Mutations at the interface of a nanobody and a Caulobacter STY0301 family protein

The target is a STY0301 family protein from Caulobacter: MRRYLLSMIAVGTMMTATAAHAVQMSCPASQKSKALNAASLFDGPPEGMVELRPEEGKEKNGLLRTYWMLGDIHKAGRVPHLVCGYEDGGQVVMKLGKTVRACIRFVRTDKKGASSVFSVRCE

The starting nanobody, numbered sequentially along its chain, is: DVQLVESGGGVVQPGGSLRLSCVASGYSVSRLLVGWYRQAPGKEREKVAHINIFDFTYYADSAKGRFTISRDESKNTVYLQMNSLRPEDTAAYYCRAEGYSPDDDYWGQGTLVTVSS

The two are predicted to dock like this:
Amino acid sequence: MRRYLLSMIAVGTMMTATAAHAVQMSCPASQKSKALNAASLFDGPPEGMVELRPEEGKEKNGLLRTYWMLGDIHKAGRVPHLVCGYEDGGQVVMKLGKTVRACIRFVRTDKKGASSVFSVRCE
Amino acid sequence: DVQLVESGGGVVQPGGSLRLSCVASGYSVSRLLVGWYRQAPGKEREKVAHINIFDFTYYADSAKGRFTISRDESKNTVYLQMNSLRPEDTAAYYCRAEGYSPDDDYWGQGTLVTVSS
């Protein structure tokens, strides 16, 4: 009978912690010196598509948060597209990869009651 | 206070054309998702087309190739150009404008389109 030498490497829980749920994508705050003022998400390329309706969030201090959960779009094999709009009519279109789980859109109302987007963060 | 006023409806023969206008006041149409909806007698209201704040357009299958939505920011107006009209296009046509706030959801009173000989 052979004797077994079992070397048991002691327990260290490998901390796989990254800053893992930090912002992965965002609308740039400006484009050609023009501020961000619009953003929406599409369930695919934006041409000819209906914009995704976000979940209503919470308003605090004139700041409305709205959000999208992207899991079902990814599960269906489609690619969400974030469109960012700027004061001059300029646009940025970004494809959101499978690791992006949600986007939060921050909206504020100006003194005339008009609403605009000032930030979008996707995690 | 935001108001939407539609115009341009009327009676037209099959194959004819009409241009609907939706004039907004109290809000810029360039900051709204603006759509046209229609409701025929005995039918549910349906979206026909929209133009969003990015100038991307959407058309229902019933409208593709015949209808064109456009925006004139200088006149604060959204148009629906309707060509090759058919009897089944007969409906009340409504302009709707949506902003980012849940309170920014506005409807016009409608304009009637009748397509018949």
């Amino acid at each position: 009978m052979r004797r077994y030498l079992l070397s048991m490497i002691a327990v260290g829980t490998m901390m796989t912690a990254t800053a893992a749920h930090a912002v992965q994508m965002s609308c740039p705050a400006s484009q050609k010196s023009k501020a961000l003022n619009a953003a929406s998400l599409f369930d695919g390329p934006p041409e000819g598509m209906v914009e995704l309706r976000p979940e209503e969030g919470k308003e605090k201090n004139g700041l409305l948060r709205t959000y999208w959960m992207l899991g079902d779009i990814h599960k269906a094999g489609r690619v969400p597209h974030l469109v960012c709009g700027y004061e001059d009519g300029g646009q940025v279109v970004m494809k959101l990869g499978k690791t992006v789980r949600a986007c939060i859109r921050f909206v504020r109302t100006d003194k005339k009651g008009a609403s605009s987007v000032f930030s979008v963060r996707c995690e | 206070d935001v108001q939407l006023v539609e115009s341009g409806g009327g009676v037209v023969q099959p194959g004819g054309s009409l241009r609907l206008s939706c004039v907004a006041s109290g809000y810029s149409v360039s900051r709204l998702l603006v759509g046209w909806y229609r409701q025929a007698p005995g039918k549910e209201r349906e979206k026909v087309a929209h133009i969003n704040i990015f100038d991307f357009t959407y058309y229902a299958d019933s409208a593709k190739g015949r209808f064109t939505i456009s925006r004139d920011e200088s006149k604060n107006t959204v148009y629906l150009q309707m060509n090759s009209l058919r009897p089944e296009d007969t409906a009340a046509y409504y302009c709707r404008a949506e902003g980012y706030s849940p309170d920014d959801d506005y409807w016009g009173q409608g304009t009637l389109v009748t397509v018949s000989s």

All structures and binding outcomes described here are computed, and none has been tested by experiment.

The first variant, Tyr27Lys+Phe54Leu+Thr57Tyr, is predicted to strengthen binding greatly and becomes the parent sequence. In CDR1, Tyr27 lay against target Ala114 and hydrogen-bonded to the Ser115 backbone, whereas lysine bonds to the Gly113 backbone. In CDR2, Leu54 gives up the ring's contacts with target Phe42 and Gly85 but still covers Ala38, Ala39, Ser40 and Val83 and keeps a backbone hydrogen bond to Gln91. Position 57 stays peripheral. Nearby, binder Asn52 gains a hydrogen bond to target Ser40, and binder Leu33 settles against Glu51. Leucine may let the loop seat better, although the mutations cannot be credited separately.

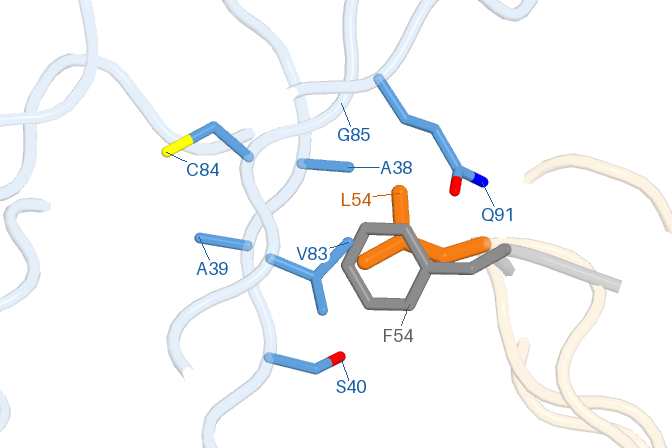
Phe54Leu beside target Ala38, Ser40, Val83 and Gln91, with the old side chain gray, the new one orange and target residues blue. Here and below, any dashes link polar atoms that lie close in one sampled model; the text follows the consensus of the predictions, so the two can differ.

Lys27Gln+Tyr100Val is predicted to weaken binding sharply, and the parent sequence is retained. Tyr100, in CDR3, lies among target Ala38, Arg105, Val107 and Ser115 to Val117, and hydrogen-bonds to the Ala39 backbone. Valine is probably too short to span these strands, while glutamine may disturb the Gly113 bond. The variant cannot be placed reliably on the target, so its contacts are unknown.

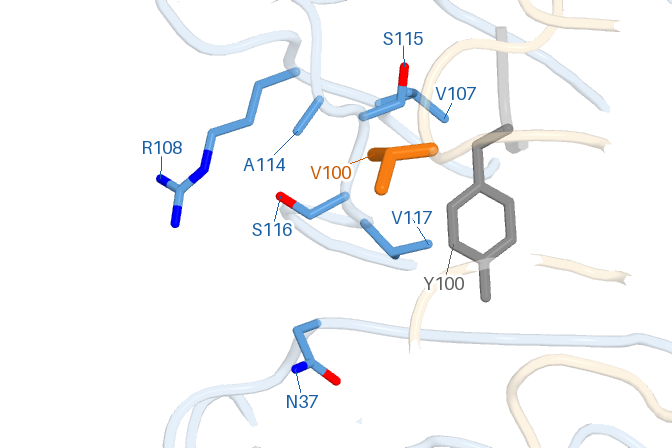
Tyr100Val, superposed on the parent pose, near target Val107 and Ser115 to Val117.

With Tyr58Val+Tyr100Phe+Asp104Gly, predicted binding is much weaker and the complex is again uncertain. Phenylalanine keeps the ring at 100 but lacks the hydroxyl that presumably bonds to target Ala39. Valine also shortens the side chain resting on target Val50, and glycine may loosen CDR3, so the hydroxyl's importance is not isolated.

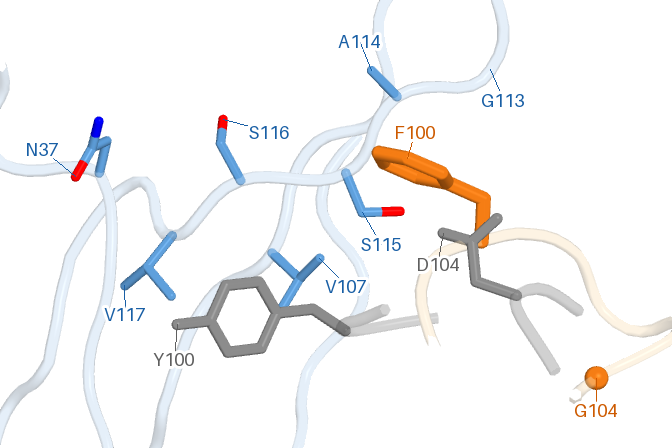
Tyr100Phe and Asp104Gly, overlaid on the parent pose, with target Val107, Gly113 and Ser115.

Leu54Thr+Phe56Leu substantially weakens predicted binding. These neighboring CDR2 side chains share target Val83, and Phe56 also reaches Phe42 and Pro46. No dependable model emerges, but shrinking both residues plausibly leaves this hydrophobic patch poorly covered.

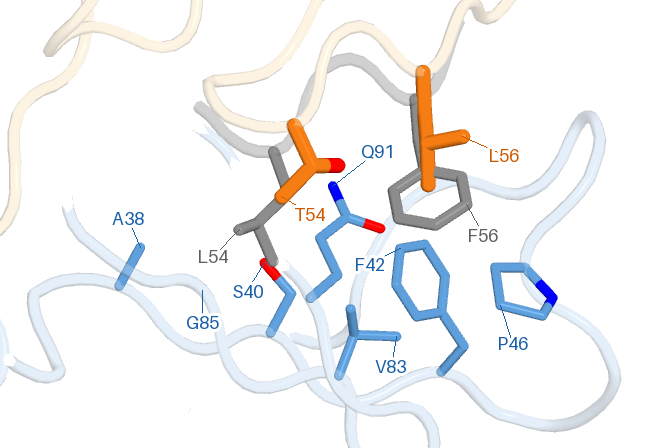
Leu54Thr and Phe56Leu, placed in the parent pose, beside target Phe42, Pro46 and Val83.

Lys27Tyr+Leu54Phe, which restores two starting residues, is predicted to weaken binding considerably. Tyr27 returns to target Ala114 and Ser115, and Phe54 occupies much the same site as leucine. Binder Ile53 regains contact with Ala38, but the Asn52 bond to target Ser40 and the Leu33 contact with Glu51 disappear. Because Tyr57 is still present, the earlier gain appears to depend on Lys27, Leu54 or both.

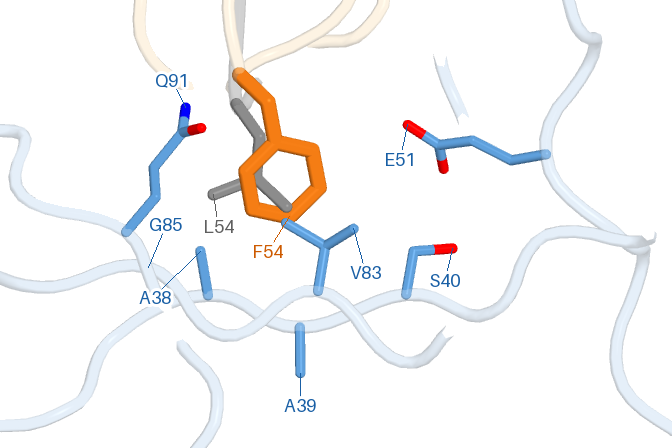
Leu54Phe among target Ala38, Ser40, Val83 and Gln91.

For Leu54Val+Ser101Thr, the prediction is far weaker binding, without a trustworthy pose. Valine is hydrophobic but shorter than leucine and may not bridge target Ala38 and Val83. Ser101 only grazes target Leu64 and Ser115, although threonine's branching could alter CDR3.

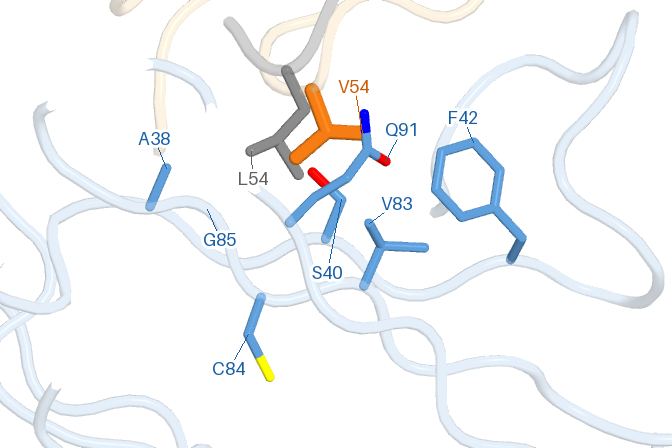
Leu54Val near target Ala38, Ser40 and Val83.

Leu54Met+Tyr100Arg is also predicted to weaken binding markedly, leaving the nanobody's position unresolved. Methionine replaces a compact, branched side chain with a flexible one. Arginine would bring positive charge near target Arg105, where the flat tyrosine ring lay, and repulsion may contribute.

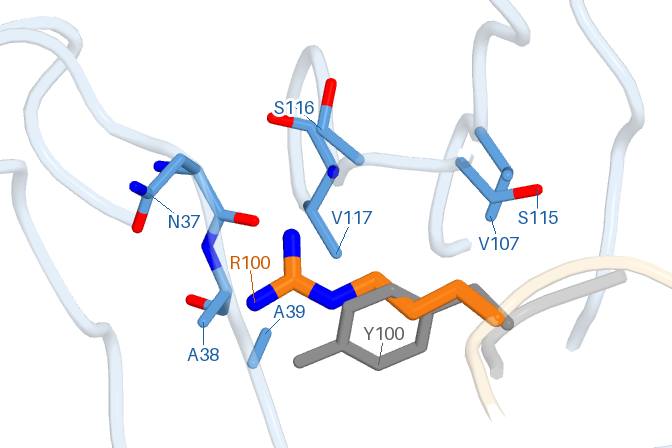
Tyr100Arg, superposed on the parent pose, with target Ala38, Val107 and Val117.

A large loss of predicted binding follows Phe56Thr+Tyr100Asn+Ser101Pro. Small polar residues replace the aromatic rings that meet target Phe42 and Val107, and proline constrains the CDR3 backbone. With no credible complex to inspect, any of these could be responsible.

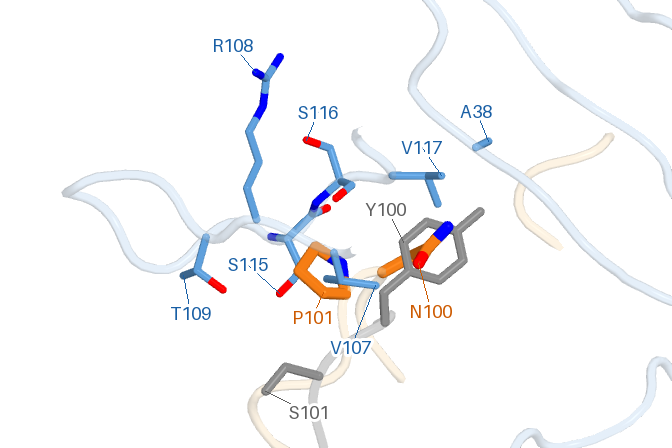
Tyr100Asn and Ser101Pro, overlaid on the parent pose, near target Val107, Thr109 and Ser115.

His50Leu+Asn52Gly+Tyr100His is predicted to bind much more weakly, and its orientation is uncertain. In the parent sequence, His50 rests against target Val50 and Asn52 hydrogen-bonds to Ser40 and Glu51. Glycine has no side chain to make those bonds, and histidine at 100 probably falls short of tyrosine's reach.

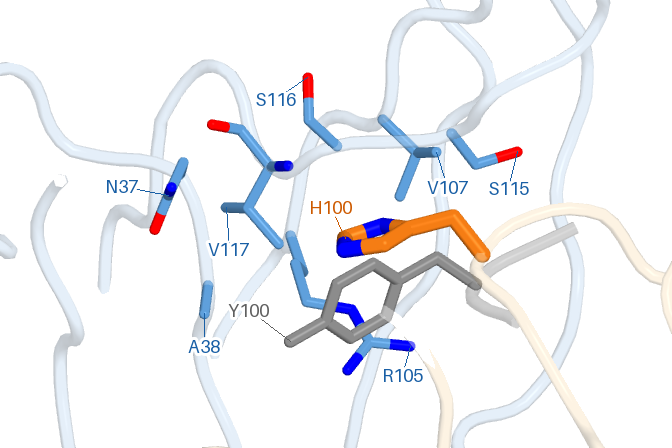
Tyr100His, placed in the parent pose, among target Ala38, Arg105 and Val107.

His50Phe+Leu54Ile+Tyr100Met greatly weakens predicted binding and yields no reliable pose. All the new residues are hydrophobic, so that property alone seems insufficient. Phenylalanine adds bulk beside target Val50, isoleucine branches closer to the backbone than leucine, and methionine lacks tyrosine's ring and hydroxyl.

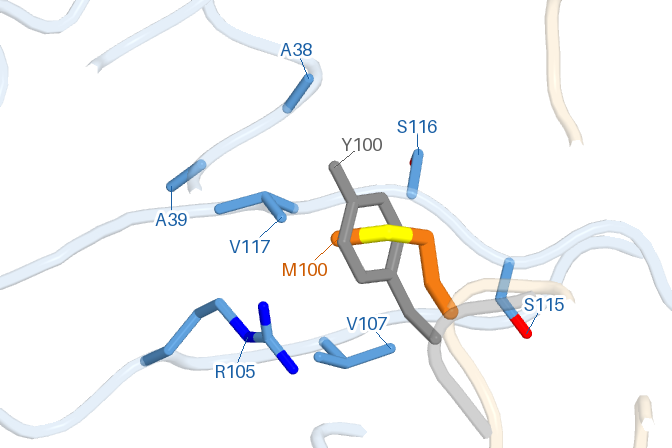
Tyr100Met, superposed on the parent pose, with target Ala39, Arg105 and Val107.

Under Leu33Phe+Tyr100Asn, predicted binding falls steeply and the interface cannot be defined. The larger CDR1 residue may crowd target Glu51, which Leu33 contacts. Asparagine can form hydrogen bonds but would leave much of tyrosine's site empty.

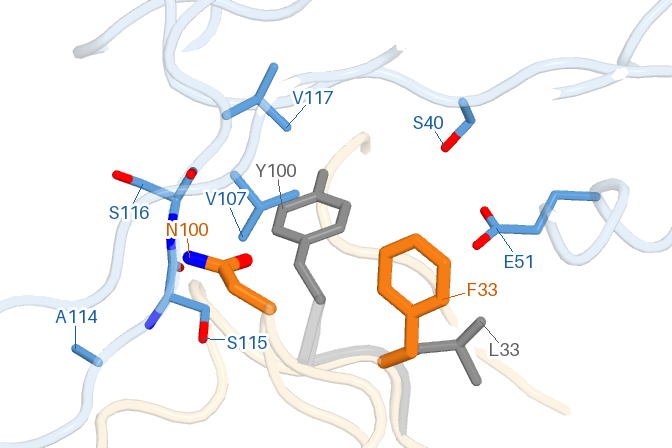
Tyr100Asn and Leu33Phe, overlaid on the parent pose, near target Glu51, Val107 and Ser115.

Tyr100Arg+Ser101Glu is predicted to weaken binding severely. The model is too uncertain to show contacts, but each new charge could meet a like one: arginine near target Arg105, and glutamate near target Glu56 and Glu59.

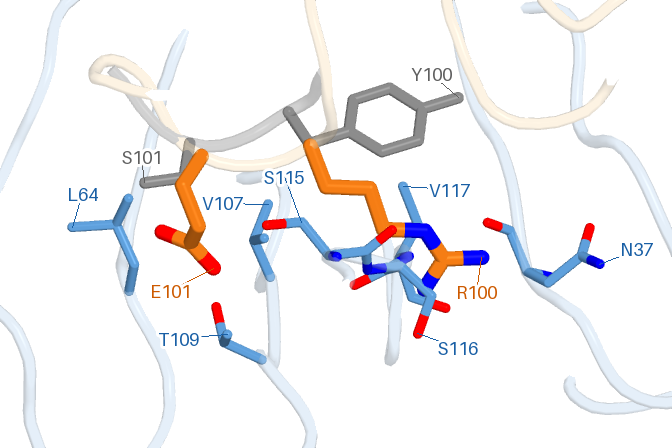
Tyr100Arg and Ser101Glu, placed in the parent pose, beside target Leu64, Val107 and Thr109.

Tyr57Trp+Tyr58Gln+Tyr100Gln likewise gives far weaker predicted binding and no settled pose. Tryptophan enlarges a residue that only brushes target Gly48 and Met49. The glutamines remove the rings against target Val50 and the Val107 region, which seems the likelier cost.

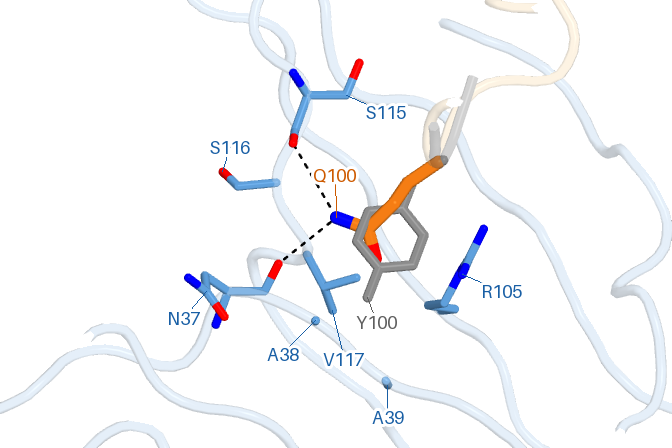
Tyr100Gln near target Ala38, Arg105 and Val117.

Tyr57Leu+Ser101His is predicted to strengthen binding, and this variant becomes the parent sequence. Leu57, like tyrosine, scarcely meets target Gly48 and Met49. His101, however, lays its ring against target Leu64, which serine only skimmed. This added contact is the more plausible source of the gain, although neither mutation is examined alone.

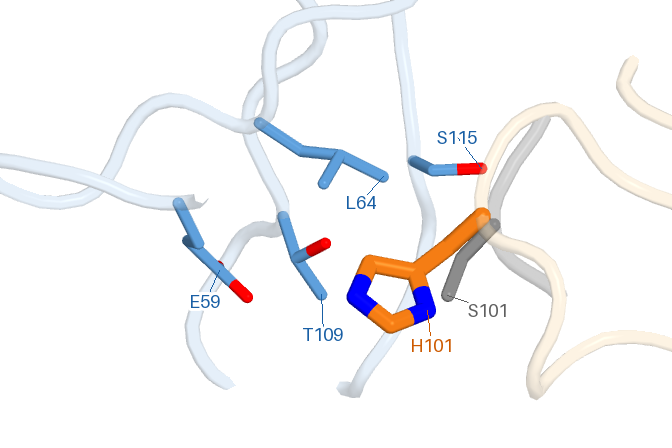
Ser101His with target Glu59, Leu64, Thr109 and Ser115.

Against this new parent sequence, Leu54Asp+His101Asn is predicted to weaken binding heavily, with no dependable complex. Aspartate puts a charge beside target Ala38 and Val83, where shedding its water would be costly. Asparagine offers less surface to target Leu64 than histidine does.

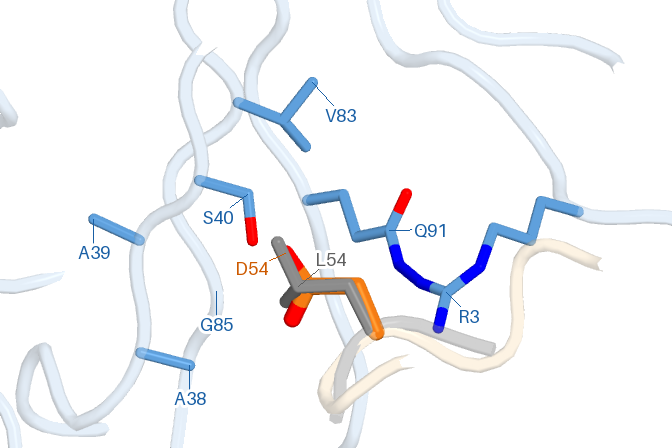
Leu54Asp, superposed on the parent pose, among target Ala38, Ser40 and Val83.

Asp55Gly+His101Lys leaves predicted binding essentially unchanged and is not carried forward. Neither residue at 55 makes a persistent target contact. Lys101 keeps the contact with target Leu64, lies against Ser115, forms a salt bridge with Glu59 and hydrogen-bonds to Thr109, while binder Arg31 loses its bond to the target Asn37 backbone. That loss, or the cost of ordering a flexible lysine, may offset the new interactions.

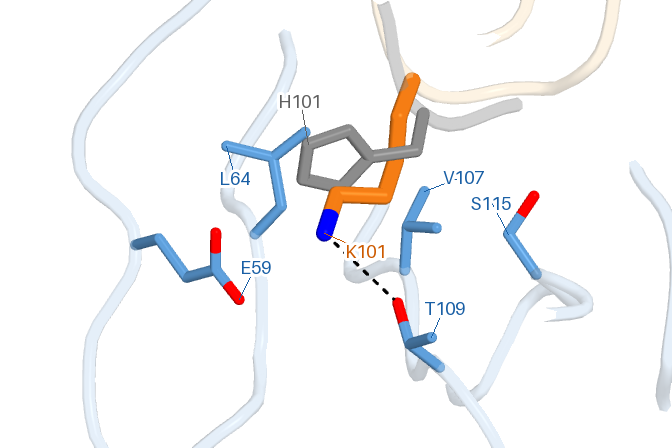
His101Lys beside target Glu59, Leu64, Thr109 and Ser115.

His101Tyr+Pro102Thr is predicted to weaken binding drastically, and its placement is unreliable. Pro102 contacts target Glu56 and Leu64 and probably helps hold the shape of CDR3. Threonine would relax that constraint, while tyrosine may be too bulky at 101.

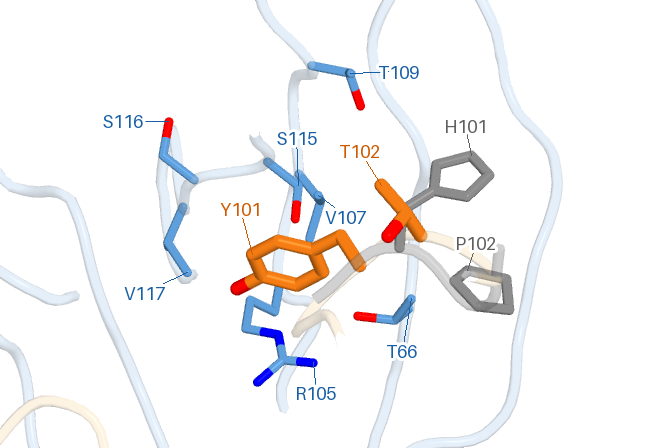
His101Tyr and Pro102Thr, overlaid on the parent pose, near target Thr66, Val107 and Thr109.

The best design carries Tyr27Lys+Phe54Leu+Thr57Leu+Ser101His. It has a confidently modelled interface and is predicted to bind far more strongly than the starting nanobody.

Its sequence is: DVQLVESGGGVVQPGGSLRLSCVASGKSVSRLLVGWYRQAPGKEREKVAHINILDFLYYADSAKGRFTISRDESKNTVYLQMNSLRPEDTAAYYCRAEGYHPDDDYWGQGTLVTVSS

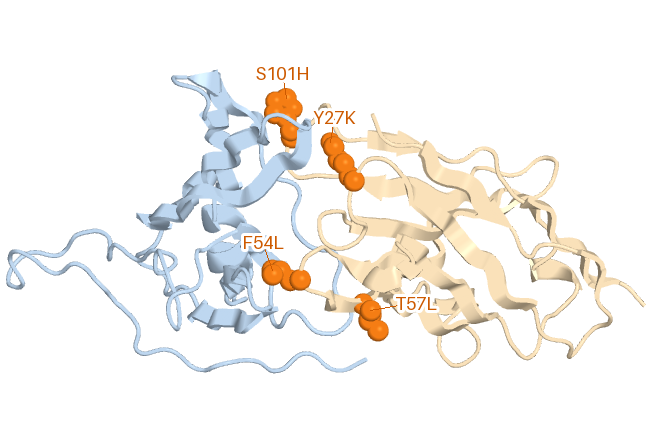
The final complex, with the target pale blue, the nanobody pale orange and side chains that differ from the start as orange spheres.

The predictions favor a binder that covers the target's strands with both CDR2 and CDR3. In CDR2, they favor leucine at 54 over target Ala38 and Val83, phenylalanine at 56 against Phe42 and Pro46, and Asn52 bonding to Ser40 and Glu51, with His50 and Tyr58 against Val50. In CDR3, they favor tyrosine at 100, whose ring and hydroxyl suit the site formed by target Ala39, Arg105, Val107 and Val117. Position 101 appears to suit histidine or lysine, both of which reach target Leu64, next to a retained Pro102. The final model also has Lys27 and Arg31 bonding to the target backbone, and Glu98 paired with target Arg53.

Peripheral positions 55 and 57 seem more tolerant. The changes to avoid are replacing Tyr100 or Leu54, even with similar residues, and shrinking the aromatic side chains at 56 and 58. Every such variant has much weaker predicted binding, though each carries other mutations, so these preferences remain inferences from combined changes.